A lysine on a loop between two helices stood out at the binding site, next to a stretch of largely nonpolar side chains. The target was an actinomycete protein with an SbtR-like transcriptional regulator C-terminal domain, and the binder was a nanobody. Nothing was measured in the laboratory: all structures and effects were computed.

Target: MVESGIDAVAEAGPALGGSLPPGEALDRWIQRFAELLGTKRGLASALHSGDPAFAGLPDYFTSRLGPALEALLDAARADGAVRGDVDAEEVLHAITVLCRPVPGRGPEYNRRVVGVFVDGLRTRR

Starting nanobody: QVQLQESGGGLVQPGGSLRLSCIASGRISDILIMGWFRQVPGKERTFVSGIIVDFDAPYYVNSVKGRFTISRDRAKNTVYLQMNSLKPEDTAVYYCAAVDQYDLSIYWGQGTQVTVSS

Modelled complex:
Amino acid sequence: MVESGIDAVAEAGPALGGSLPPGEALDRWIQRFAELLGTKRGLASALHSGDPAFAGLPDYFTSRLGPALEALLDAARADGAVRGDVDAEEVLHAITVLCRPVPGRGPEYNRRVVGVFVDGLRTRR
Amino acid sequence: QVQLQESGGGLVQPGGSLRLSCIASGRISDILIMGWFRQVPGKERTFVSGIIVDFDAPYYVNSVKGRFTISRDRAKNTVYLQMNSLKPEDTAVYYCAAVDQYDLSIYWGQGTQVTVSS
Repeated sequence: MVESGIDAVAEAGPALGGSLPPGEALDRWIQRFAELLGTKRGLASALHSGDPAFAGLPDYFTSRLGPALEALLDAARADGAVRGDVDAEEVLHAITVLCRPVPGRGPEYNRRVVGVFVDGLRTRR
Repeated sequence: QVQLQESGGGLVQPGGSLRLSCIASGRISDILIMGWFRQVPGKERTFVSGIIVDFDAPYYVNSVKGRFTISRDRAKNTVYLQMNSLKPEDTAVYYCAAVDQYDLSIYWGQGTQVTVSS
């Protein structure tokens, strides 16, 4: 399968969930999503702009990616790998905000910040 | 800068079909999204359909899902809107739009009239 877009990220959810422990599957999926957002400058900003020119785009992303994230998050919570008090909508919103371009920084900066967020989802020992 | 040229509008009976085309030129590598809006006289321009150009990922307003299809010819820098099962409510001026990936500014075409009338 050619790795080229939103459909690839959506399809990666079941594939990762079927082949990895739930917490790791969630982490890998979130990194794939962050990578997608980082390769298209302005995409994360467009998702949050509120401008009528982007009408329908947030709903499209939620409908395409939300189910995959929800399934992975639910499995990770059930396995005790992540905290129980954060839902898929909150995670999706957080990732898209953290992936907005920062002046003077490249997409590796955003992926690093997303990594910190994902660490925060994990249950502490 | 990006320039947009639309074509394909016209008069059609309810249930008919039209195909709109939009050719982009200029700084086309900067485009994040190409899409279509429509405007009925006296009302605001409203979104119809868009495509995230590097993903070829189409998205639509609910009222046109299943009837309209947006597609892209990468080699020609052209976006198409195939409009099937047209209804009188689809009557509007249709505008091509392109969104710059860096500052999210929007370039507009001049518009093409679509009239659905028995």

Residues were numbered sequentially along each chain, without an antibody numbering scheme. All edits were to the binder, and each candidate was built on the running best, initially the starting nanobody.

The first candidate combined L32I in CDR1 with F55W in CDR2. L32 had rested against target K40 and L43, and F55 against target S4, G5, I6, L36, K40 and L43. The predicted result was a regression from the running best. Both new residues lost K40, and W55 also lost G5, suggesting that nonpolar character alone was insufficient and shape mattered.

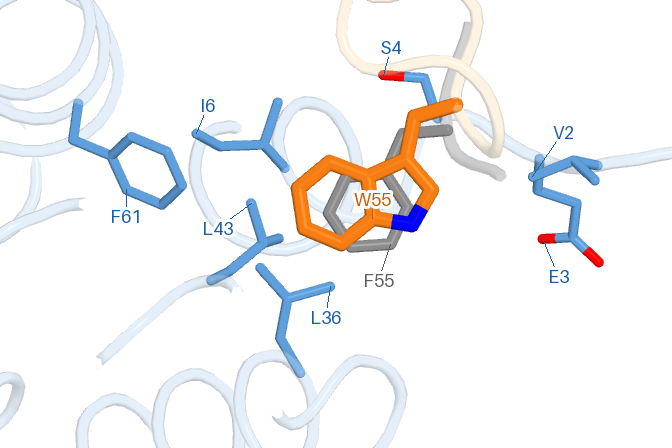
F55W near target I6, L36 and L43, with the old side chain gray, the new one orange and target residues blue. The close-ups each come from a single predicted structure, whose polar contacts are dashed; the discussion ignores those that don't recur across predictions.

F55Y altered the same ring, while L104M replaced a CDR3 leucine lying against target G42, S45, A46 and F54. With these edits, the predicted hold on the target loosened sharply. The binder could not be placed reliably. A hydroxyl may have suited the nonpolar surroundings of position 55 poorly, though the flexible methionine could also have contributed.

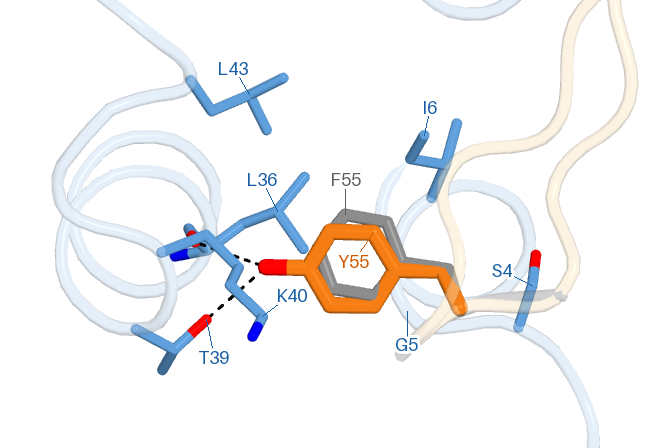
F55Y near target I6, L36, K40 and L43.

L32V and L104I put β-branched side chains in place of the leucines touching target K40 and L43, and target G42, S45, A46 and F54, respectively. This variant was predicted to engage the target far less strongly than the running best. No dependable complex emerged. Branching next to the backbone may have denied either position the reach of leucine.

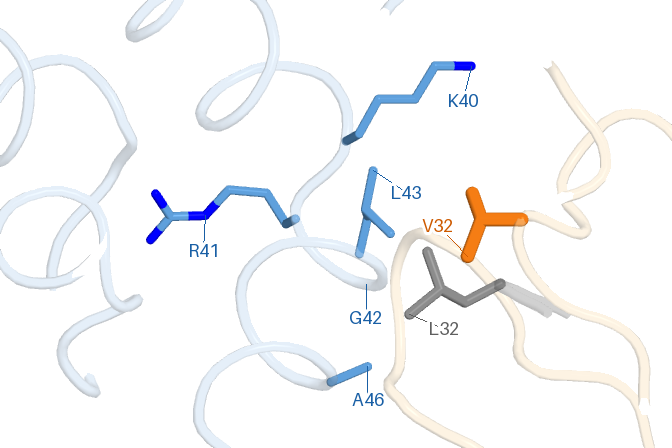
L32V near target K40 and L43.

I33K changed a CDR1 contact with target F54, and Y59I a CDR2 contact with target G56, L57 and Y60. The pair was predicted to make a much looser binder, whose placement was uncertain. Putting a charge against phenylalanine and removing a broad aromatic face were both plausible costs.

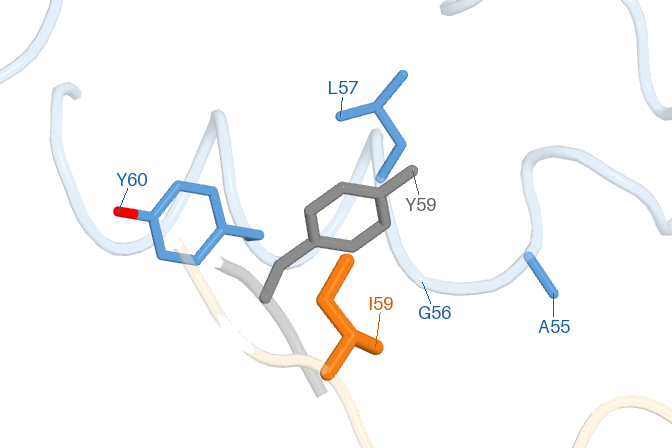
Y59I near target G56, L57 and Y60.

A57F and P58M lay in CDR2, where A57 met target Y60 and P58 only grazed it. Predicted binding moved downward relative to the running best. Without a trustworthy structure, crowding of Y60 by the larger side chains remained a conjecture.

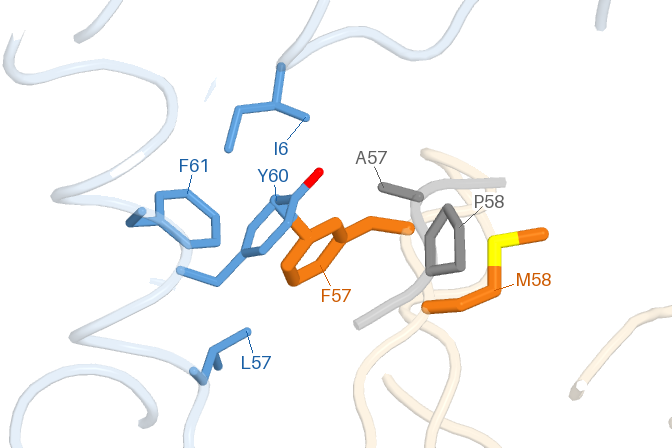
A57F and P58M near target L57, Y60 and F61.

The next candidate carried D30E, P58A and Q101E. D30 had no stable target contact, P58 skimmed target Y60, and Q101 in CDR3 made a backbone-to-backbone hydrogen bond with target G42. The prediction was an improvement on the running best, and all three edits were carried forward. In place of that hydrogen bond, E101 formed a salt bridge with target K40, which already paired with binder D54. E30 and A58 gained no contacts, and L104 lost target G42 and A46. The added charge pairing was the likeliest explanation, although it was not tested alone.

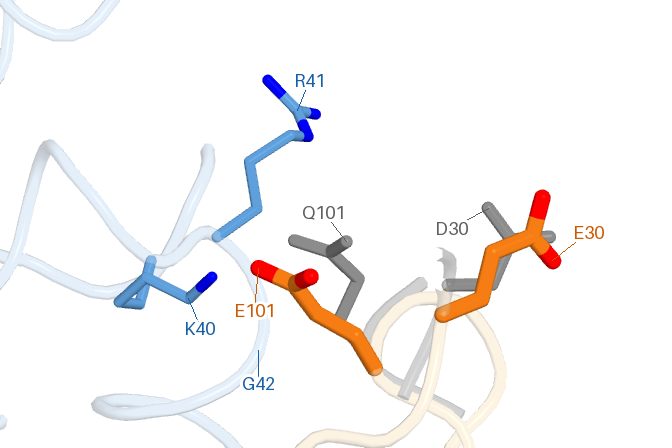
Q101E and D30E, with target K40, R41 and G42.

D56G removed a CDR2 side chain with no consistent target contact, and V99T altered a CDR3 residue touching target F54. The modelled hold tightened, and this candidate became the running best. T99, similar in shape to valine, kept F54, while binder I33 gained target L57 and L104 regained target A46. Glycine may have let CDR2 settle more closely, but neither edit could be credited separately.

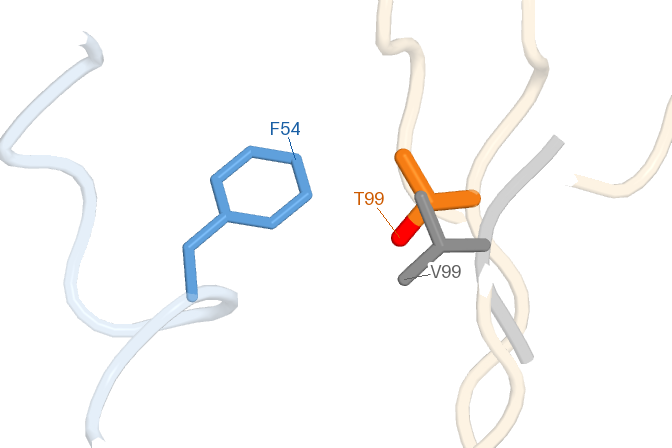
V99T beside target F54.

D103T and I106V were both in CDR3, where D103 made no lasting contact and I106 touched target A53. The variant was predicted to engage the target more strongly, and both edits were retained. V106 still met A53, and T103 stayed clear of the target. Elsewhere, binder I52 reached target L43 and E101 hydrogen-bonded to the backbone of target G42, while binder Y102 lost target R41. Any benefit therefore seemed indirect, perhaps a small repositioning of the loops.

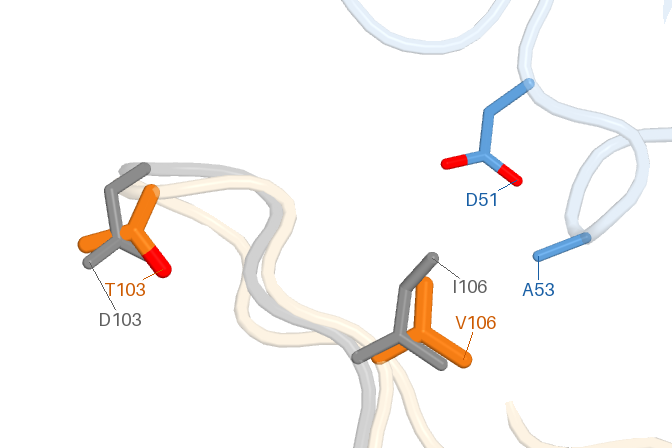
I106V and D103T, with target D51 and A53.

F55S, Y59M and T99V came next. F55 now lay against target I6, L36, K40 and L43, Y59 against target G56, L57 and Y60, and T99 against target F54. The edits were predicted to give a far looser binder than the running best, and no credible pose was found. Because valine had been accommodated at position 99 earlier, the loss of the two aromatic rings was the more probable cause.

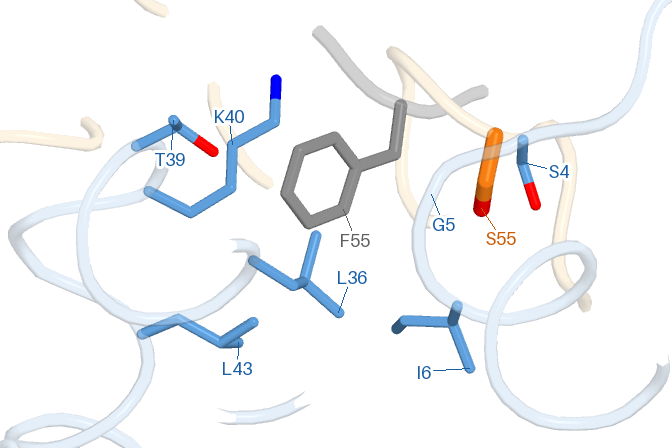
F55S near target I6, L36, K40 and L43.

I52T, D54S and V106T introduced small hydroxyl-bearing side chains. I52 in CDR2 had contacted target L43, L57 and F61, D54 had paired with target K40, and V106 had touched target A53. Predicted binding fell steeply, leaving the arrangement of the complex unresolved. The edits made two nonpolar contacts more polar and removed a charge partner, any of which could have mattered.

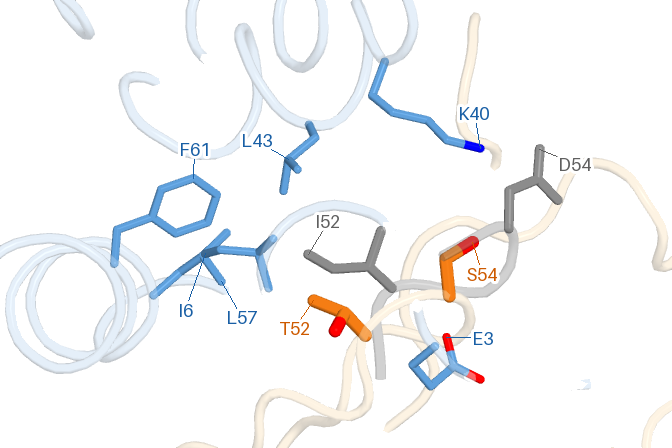
I52T and D54S near target K40, L43, L57 and F61.

L32G removed the side chain meeting target K40 and L43, while G56R added a long, charged one where glycine had brushed target V2 and S4. The computed outcome was a large regression. G32 kept only a marginal contact with K40, and R56 with V2. Binder Y102 recovered target R41, but I33 lost target L57, I52 lost target L43, and E101 lost its bond to target G42. The leucine may have supported the packing around it, although the arginine's effect could not be separated.

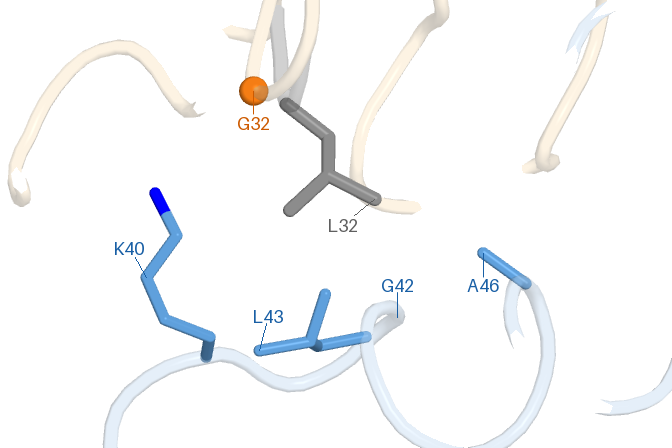
L32G near target K40 and L43.

I28V changed a CDR1 residue without a steady contact. It was paired with E101Q, which neutralized a glutamate that bridged to target K40 and hydrogen-bonded to the backbone of target R41 and G42. The predicted hold loosened. Q101 still made hydrogen bonds to R41 and G42, but the salt bridge disappeared, and binder I52 lost target L43. Since V28 also stayed away from the target, the result pointed toward the charge at position 101.

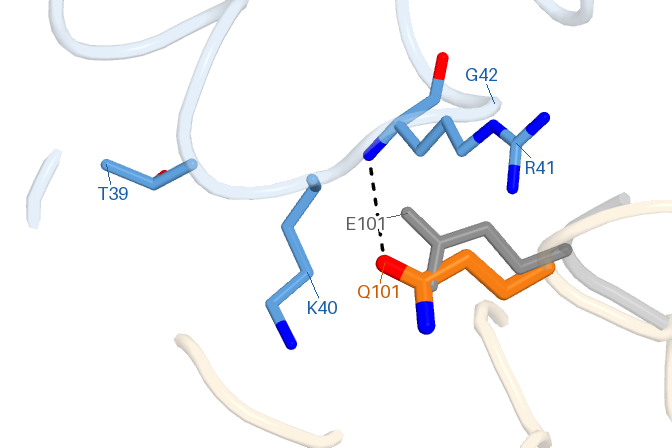
E101Q near target K40, R41 and G42.

L32D, A57F and E101S replaced, in turn, the leucine against target K40 and L43, the alanine against target Y60, and the glutamate paired with K40. This variant was predicted to engage the target far less strongly than the running best and could not be positioned with confidence. An acid at position 32 apparently did not make up for the lost leucine and glutamate, and the bulk at position 57 may have added to the cost.

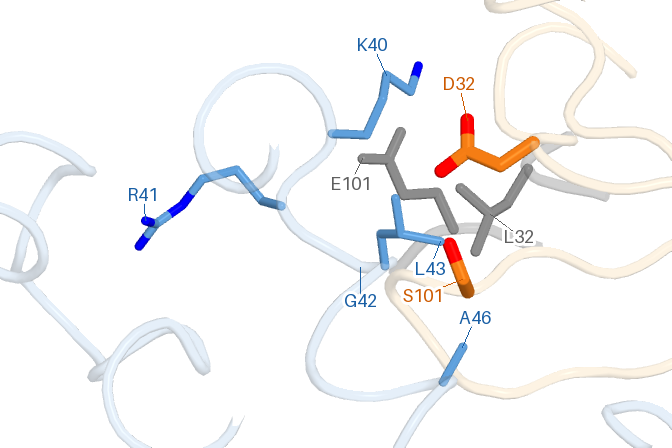
E101S and L32D near target K40, R41, G42 and L43, with the variant laid onto the earlier design's pose.

I52L, D54E and T99A affected the contact with target L43, L57 and F61, the salt bridge to target K40, and the contact with target F54, respectively. Together they were predicted to make a looser binder. All three new residues kept those partners, and only the hydrogen bond from binder E101 to target G42 was lost. The contacts did little to explain the decline.

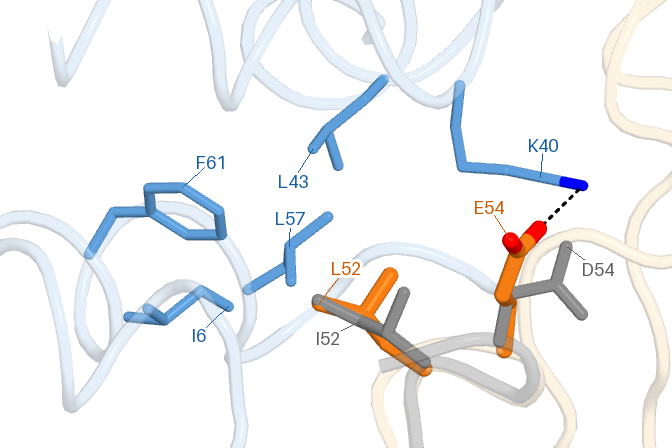
I52L and D54E near target K40, L43, L57 and F61.

D54V replaced the aspartate paired with target K40, and T99Y enlarged the residue touching target F54. Predicted binding moved far below the running best. V54 still touched K40 but could not form a salt bridge. Y99 kept F54, reached target A46 and hydrogen-bonded to the backbone of target G42, and binder V106 gained F54. However, binder F55 lost target K40 and L43, and I33 lost target L57. The tyrosine may have wedged the surfaces apart, compounding the lost charge pair.

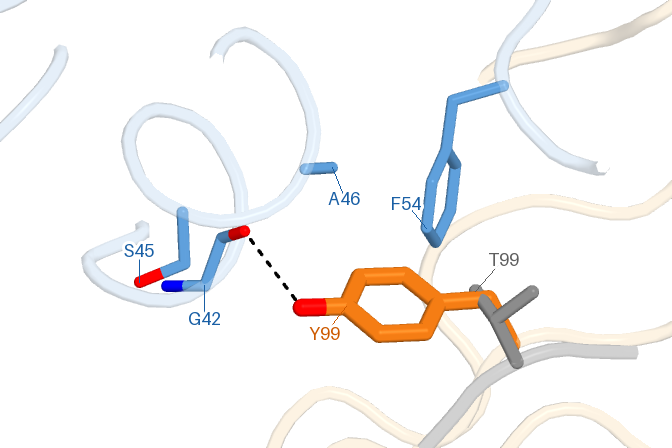
T99Y near target G42, A46 and F54.

The best design overall carried D30E, D56G, P58A, V99T, Q101E, D103T and I106V. It was predicted to bind far better than the start, with a confidently modelled interface.

Final nanobody: QVQLQESGGGLVQPGGSLRLSCIASGRISEILIMGWFRQVPGKERTFVSGIIVDFGAAYYVNSVKGRFTISRDRAKNTVYLQMNSLKPEDTAVYYCAATDEYTLSVYWGQGTQVTVSS

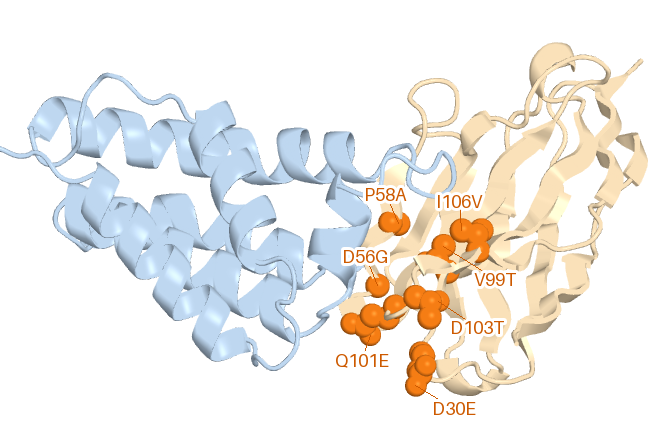
The final complex, with the target pale blue, the binder pale orange and side chains that differ from the start shown as orange spheres.

The predictions favored a binder that offered target K40 two acidic partners, D54 and E101, surrounded by well-fitted nonpolar side chains. Binder L32, I52 and F55 covered target L43, with F55 extending to target I6 and L36, and I52 to target L57 and F61. Target F54 was met by aliphatic I33 and L104 and compact T99, and target Y60 by small A57 and aromatic Y59. Binder V106 and framework F37 lay against target A53, and framework F47 against target A55 and G56.

Because edits came in groups, preferences at single positions remained inferences. The predictions argued against removing either acid, adding bulk at binder positions 57 or 99, and putting charged or polar groups at 32, 33, 52 or 55. Even conservative replacements of L32, I52, F55 and L104 appeared only in candidates with weaker predicted binding.